# Designing a minibinder against UPF0235 protein CMI59_09585

A methionine lies on one strand of the target, UPF0235 protein CMI59_09585 from Parvibaculum. With a nearby leucine and alanine it forms a nonpolar patch, bordered by an arginine and an acidic, glycine-rich loop. The binder is a helical miniprotein of 78 residues. All structures and effects described here come from computation, and none has been checked by experiment.

Target sequence: MRPPLPGDLPVRRAPDGVLVALKVTPKSGANRIEGLVGDGDGTRLRLRVTAAPEKGKANEAVMKLVAKAWGLPKSSLSIASGETAPLKMLLVRGDSAVLEEDIAAYIRGLS

Starting binder: SKNFRKYMLEFLFGLVELKGMIKDEKDKKVMKEYIKLMEKNRKDVEKVKELFKEFVKLFKDKKVQKKVEELFKKLMGQ

Here is the predicted structure of the unmutated complex.
Amino acid sequence: MRPPLPGDLPVRRAPDGVLVALKVTPKSGANRIEGLVGDGDGTRLRLRVTAAPEKGKANEAVMKLVAKAWGLPKSSLSIASGETAPLKMLLVRGDSAVLEEDIAAYIRGLS
Amino acid sequence: SKNFRKYMLEFLFGLVELKGMIKDEKDKKVMKEYIKLMEKNRKDVEKVKELFKEFVKLFKDKKVQKKVEELFKKLMGQ
Repeated sequence: MRPPLPGDLPVRRAPDGVLVALKVTPKSGANRIEGLVGDGDGTRLRLRVTAAPEKGKANEAVMKLVAKAWGLPKSSLSIASGETAPLKMLLVRGDSAVLEEDIAAYIRGLS
Repeated sequence: SKNFRKYMLEFLFGLVELKGMIKDEKDKKVMKEYIKLMEKNRKDVEKVKELFKEFVKLFKDKKVQKKVEELFKKLMGQ
């Protein structure tokens, strides 16, 4: 089993920031950013949240967790797709080159 | 088939980025539904092809339609 290459990170520049592809597991035992997972259709960043999936609770927990972990204002984060699904796209607004580099460095440090 | 799986996430990124640039509310709604269905069916190449054919012609803005076609070509290795 081969780990993802650095160029396969689930991060993509966008005009107003970056998109990050997530796989979110709700109703978990902890709020954690765990690492990279693949399921045959690309690499995603695995998050676990204790919050239930209903009524946007998991999405709120995801944004709180990421904002704290990355030192970003929560207001700079939004769920760009997958609002009701475990496979989500997170938009992080800001300088796209700076954000891409910082998020990539964070992800590489998880292993 | 390997191109399909390999490039599916890149395709989805492209659609989400494109959705953020759509100004027409009808086209935005079409794109939102398209992304949802592509994510749901992301491992089924025949369904993905069916959804492309169904949705590409629903976009009112030809610029959006052309960009979706370009992304789809990359997904299929064409």

In the starting model, the binder's first helix lays L9, F13 and V16 across the patch, which is formed by target M89, L19 and A21. Binder K19 hydrogen-bonds to the backbone of target A80, binder E39 hydrogen-bonds to target S81, and binder R42 forms a salt bridge with target D41. Each variant is built on and compared with the best design so far, which I call the template.

## The first helix and its flanks

The first variant combines E10D and E17A in the first helix. Binder E10 only grazes target R12, while binder E17 rests against target P15. Applied to this binder, the pair is predicted to be beneficial for binding. D10 forms a salt bridge with R12, and A17 keeps only light contact with target P15 and L19. The shorter acid may hold its charge in a better spot, and alanine suits both a helix and nonpolar neighbors, but their contributions cannot be separated. Both substitutions enter the template.

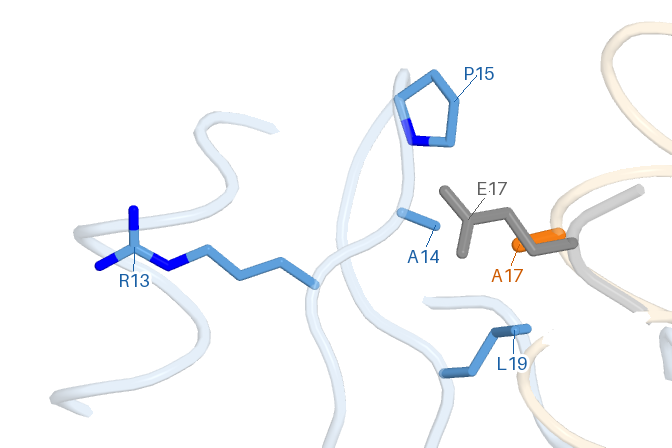
E17A near target R13, A14, P15 and L19, with the old side chain gray, the new one orange and target residues blue. These views use one predicted model apiece and draw its polar contacts as dashes; the discussion ignores those that don't recur across predictions.

Next come L9W and E39R. Binder L9 sits against target A21 and G42, and E39, in the second helix, supplies the hydrogen bond to target S81. Probably, these substitutions leave the binder binding much less tightly. The model cannot place the variant reliably, so there are no new contacts to read. Tryptophan may be too bulky for the leucine's spot, and arginine cannot accept a hydrogen bond as glutamate does. The template stays.

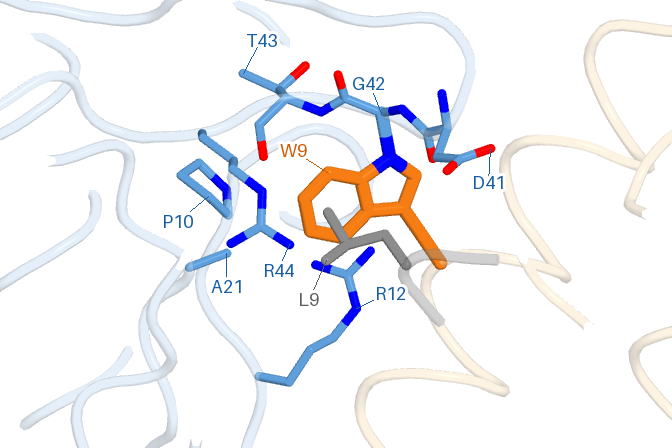
L9W with target R12, A21, G42 and R44 among the surrounding residues.

Let's talk about R5K, M21Q and V45E. Binder R5 leans on target G40, M21 lies against target P15, and V45, in the third helix, has no lasting contact. Together they are predicted to help binding. K5 brushes target G40, D41 and G42, Q21 retains the P15 contact, and E45 stays off the target. The unchanged binder K43 gains a salt bridge with target D39, which may explain the improvement, though no single substitution can be credited. All three are carried forward.

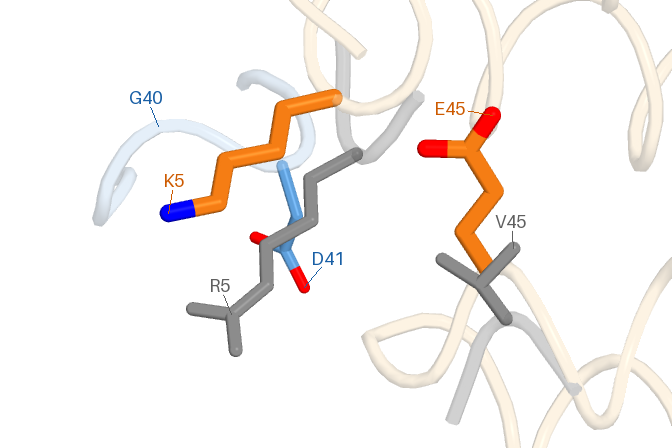
R5K and V45E, shown with target G40 and D41.

Now take K6Q with L9F. Binder K6 has no stable partner on the target, and L9 touches target A21 and G42. If both are introduced, the predicted verdict is a large impairment. F9 keeps the leucine's contacts and also reaches target T43 and R44. However, binder K43 loses its bridge to target D39, and binder R42 leaves target L87 and sits near the like charge of R44. The ring may be nudging the binder out of position, although K6Q could contribute. Touching more residues need not mean fitting better, and neither substitution is kept.

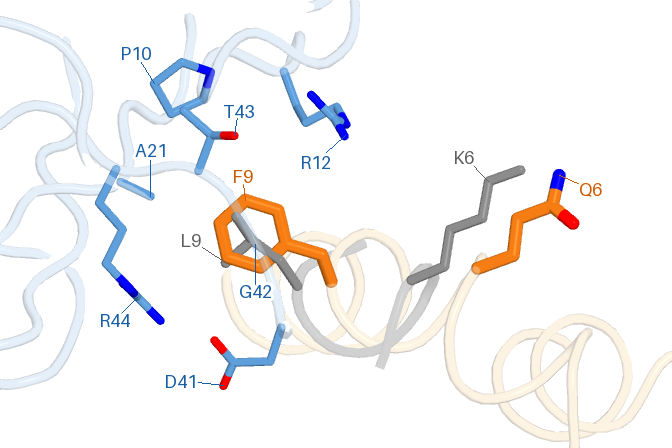
L9F and K6Q, with target residues including A21, G42, T43 and R44.

## The second helix

K26E and V30I change two binder residues that make no sustained contact with the target. For this variant, the computed verdict is inconsequential. E26 and I30 also stay clear of the target, which probably explains why a charge reversal and an extra methylene group matter so little. The template is unchanged.

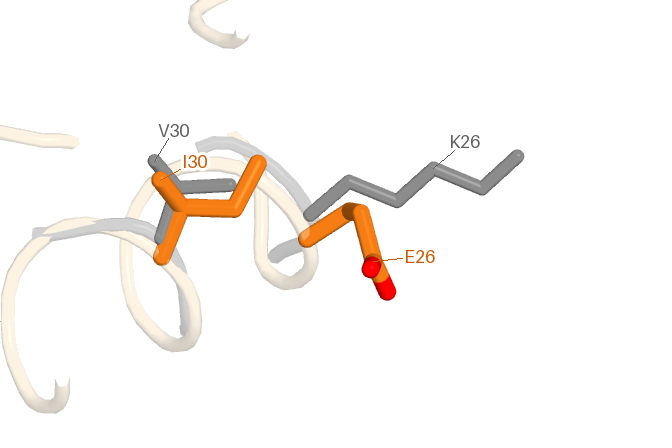
K26E and V30I, with no target residue close enough to draw.

## The nonpolar patch and the acidic loop

The next variant carries L9I, F13M and Q21F. Binder L9 meets target A21 and G42, and Q21 meets target P15. In the template, F13 spreads over target P10, V11, R12, L19, V20, A21 and M89. Applied to this binder, the set is predicted to be strongly detrimental, and no dependable bound arrangement emerges. All three new residues are hydrophobic, so greasiness alone does not appear sufficient. Methionine lacks the flat face of phenylalanine, and isoleucine branches closer to the backbone than leucine, either of which could spoil the fit. The set is dropped.

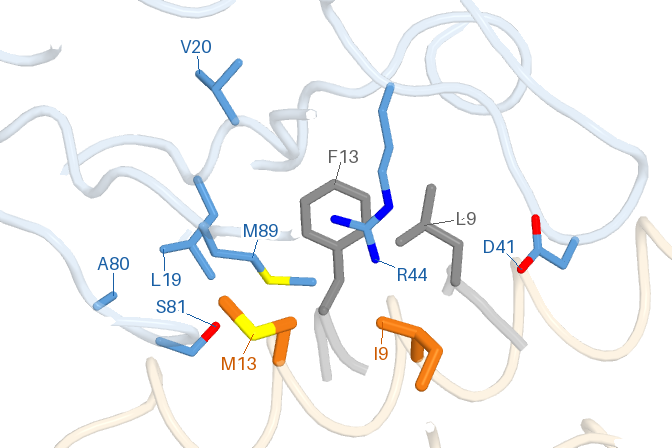
F13M and L9I overlaid on the template's pose, with target residues including L19, V20 and M89.

Consider K5Q, E39D and R42V. Binder K5 skims the acidic loop, E39 bonds to target S81, and R42 bridges to target D41 while resting on L87. Probably, this combination leaves the binder binding less tightly. Q5 hardly reaches D41, binder D39 only grazes target S81 and G82, and V42 touches D41 without a charge to pair with it. Binder M8 and L9 gain contacts with D41, including a backbone hydrogen bond from L9, but K43 loses its bridge to target D39. These gains apparently do not make up for the lost side-chain bonds, and the template stands.

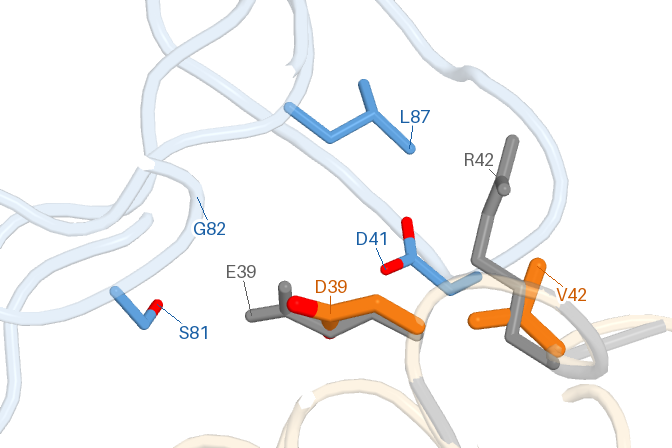
R42V and E39D near target D41, S81, G82 and L87.

Let's turn to V16D and Q21M. Binder V16 nestles against target L19, A80 and M89, while Q21 touches target P15. The pair is predicted to hurt binding badly, and the model finds no convincing placement. Q21M restores a residue that was compatible with the starting complex, so suspicion falls mainly on V16D. Pressing a carboxylate against nonpolar side chains would strip away its water with nothing to compensate. Neither change is adopted.

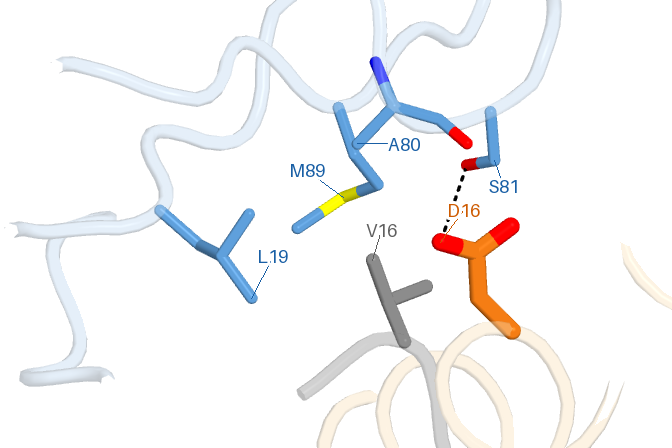
V16D beside target L19, A80, S81 and M89.

K5E, D10P and K43L come together. Binder K5 lightly touches the acidic loop, D10 pairs with target R12, and K43 pairs with target D39 while lying against D41. Here the computed verdict is severely detrimental, with no trustworthy pose. General chemistry suggests several causes: both salt bridges lose their binder partners, proline can disrupt the first helix, and E5 would bring negative charge toward an acidic surface. The template is retained.

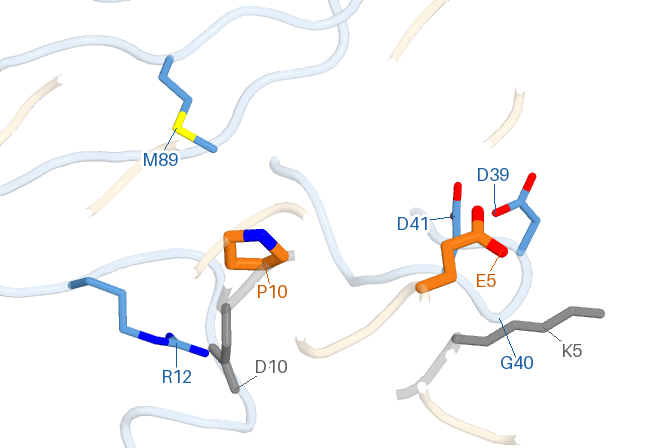
D10P and K5E superimposed on the template's pose, with target residues including R12, D39 and D41.

K5L and K6H replace neighboring binder lysines, of which K5 skims target G40, D41 and G42 and K6 has no regular contact. If they are introduced, the expected verdict is a major impairment. The binder no longer settles into a reliable position, which the sparse original contacts do not explain. Losing two positive charges near the acidic loop is one possibility. The variant is set aside.

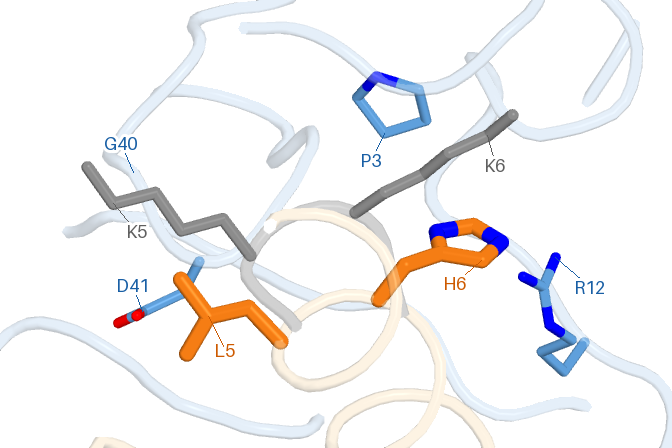
K5L and K6H with target P3, R12, G40 and D41.

## The fourth helix and the central contacts

K67Q and F72Y lie in the binder's fourth helix, where neither original residue holds on to the target. Applied to this binder, they are predicted to be roughly neutral. Q67 and Y72 make no steady contact either, so the lost charge and added hydroxyl presumably go unnoticed at the interface. They are not carried forward.

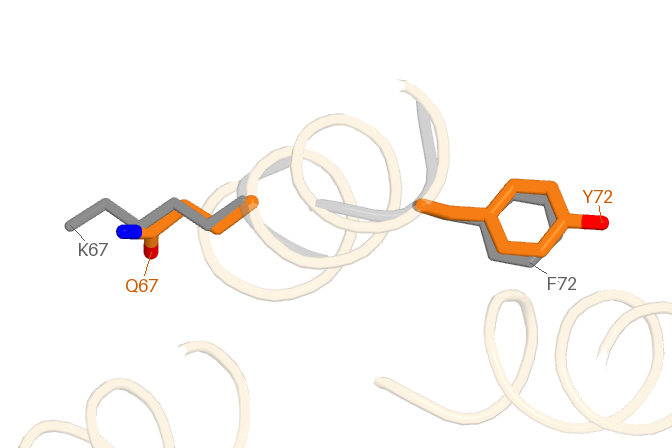
K67Q and F72Y, with no target residue near enough to show.

Next are K5A, F13L and K43L. Binder K5 brushes the acidic loop, F13 covers the nonpolar patch, and K43 bridges to target D39. Probably, the three leave the binder binding far less tightly. L13 still reaches target R12, L19 and M89 but gives up P10, V11, V20 and A21. Binder A5 and L43 both touch target D41, and the bridge to D39 is gone. Binder K6 gains a salt bridge with target D8, and V16 picks up target S81. Reduced coverage of the patch and lost charge at the loop plausibly outweigh those additions, so the template stays.

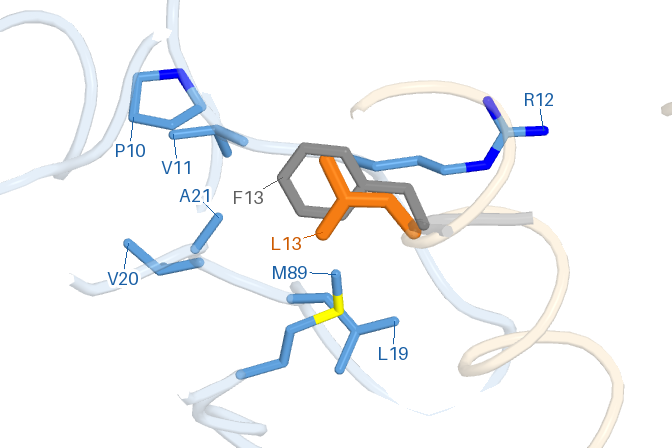
F13L among target P10, V11, R12, L19, V20, A21 and M89.

Let's look at K67Q again, now with Q78N at the binder's C-terminus. Neither K67 nor Q78 has a lasting target contact. The prediction is that binding hardly changes. Both replacements remain off the interface, and they are not kept. Binder R42 does come near target R44, which suggests that this approach of like charges is not very costly by itself.

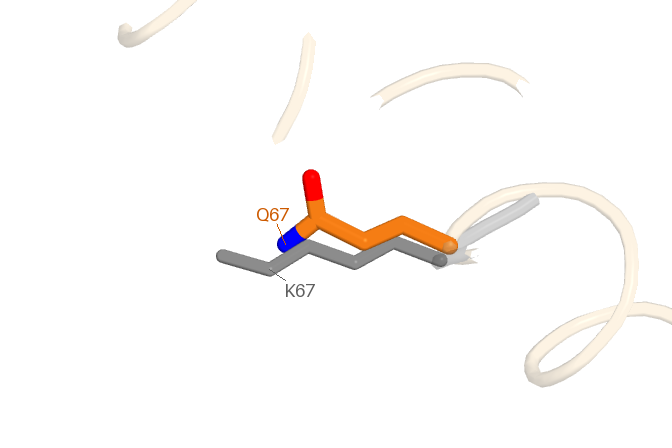
K67Q, with no target residue within drawing range.

## Polar contacts around the patch

D10L, E39D and K43E alter three polar links: binder D10 to target R12, binder E39 to target S81, and binder K43 to target D39. The modelled verdict is heavily detrimental, and the variant's position on the target is uncertain. Leucine cannot form a salt bridge, aspartate has less reach than glutamate, and E43 would face the target's two loop aspartates with a like charge. Any of these could contribute, and all are discarded.

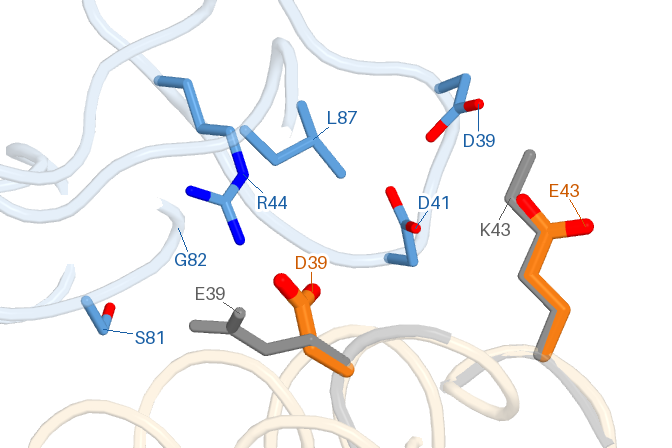
E39D and K43E placed on the template's pose, with target residues including D39, D41 and S81.

Now consider L9M, F13Y and R42G. Binder L9 and F13 share target A21 on the patch, and R42 engages target D41 and L87. If these substitutions are introduced, the predicted verdict is impairment. Y13 keeps most of the ring's contacts and hydrogen-bonds to the backbone of target P10 and V11. M9 retains target G42 but loses A21, and the new glycine makes no steady contact. Binder K6 now touches target D41, while K43 loses its bridge to D39. Weaker anchoring at the loop could account for the result, so tyrosine's own effect remains open. The template is kept.

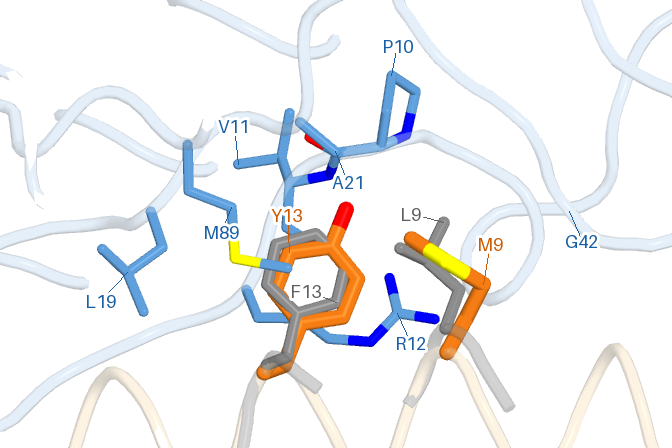
F13Y and L9M with target residues including P10, V11, A21 and G42.

K5N is paired with E54K. Binder K5 skims target G40, D41 and G42, while E54, in the third helix, has no persistent contact. Applied to this binder, the pair is predicted to be about neutral. N5 brushes the same loop residues, K54 stays off the target, and binder R42 again approaches target R44. A positive charge at position 5 therefore seems dispensable, at least alongside E54K. The template is not replaced.

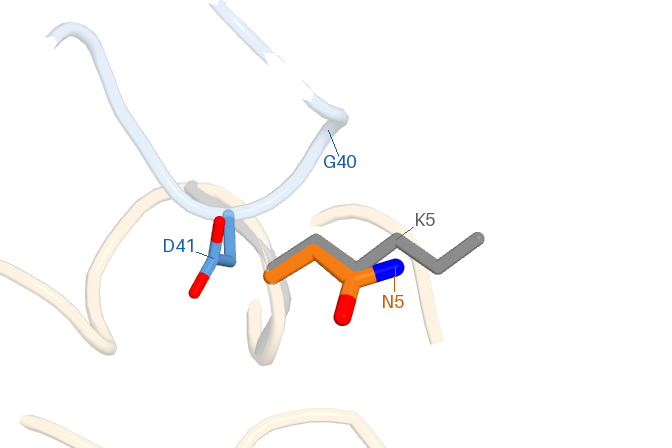
K5N beside target G40 and D41.

## What this target wants

The best design carries R5K, E10D, E17A, M21Q and V45E. It is predicted to bind far better than the starting binder, with a confidently modelled interface.

Final binder: SKNFKKYMLDFLFGLVALKGQIKDEKDKKVMKEYIKLMEKNRKDEEKVKELFKEFVKLFKDKKVQKKVEELFKKLMGQ

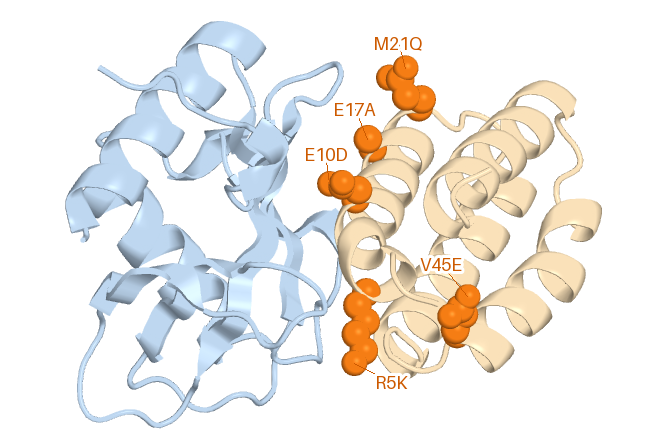
The final complex, with the target pale blue, the binder pale orange and side chains that differ from the start shown as orange spheres.

The predictions favor a closely fitted nonpolar stripe on the binder's first helix: leucine at 9 against target A21 and G42, an aromatic ring at 13 over target L19, A21 and M89, and a small hydrophobic residue at 16 against target L19, A80 and M89. Around it, they favor binder D10 facing target R12, K19 bonding to the backbone of target A80, and E39 reaching target S81. The target's D41 and D39 suit positive partners, supplied by binder R42 and K43.

The models argue against bulky rings at binder position 9, smaller nonaromatic residues at 13, charge at 16, proline within the first helix, and loss or reversal of the charges at 42 and 43. These are inferences, since every variant changes several residues at once. Binder positions 26, 30, 54, 67, 72 and 78 tolerate the substitutions tried, with little predicted effect on binding.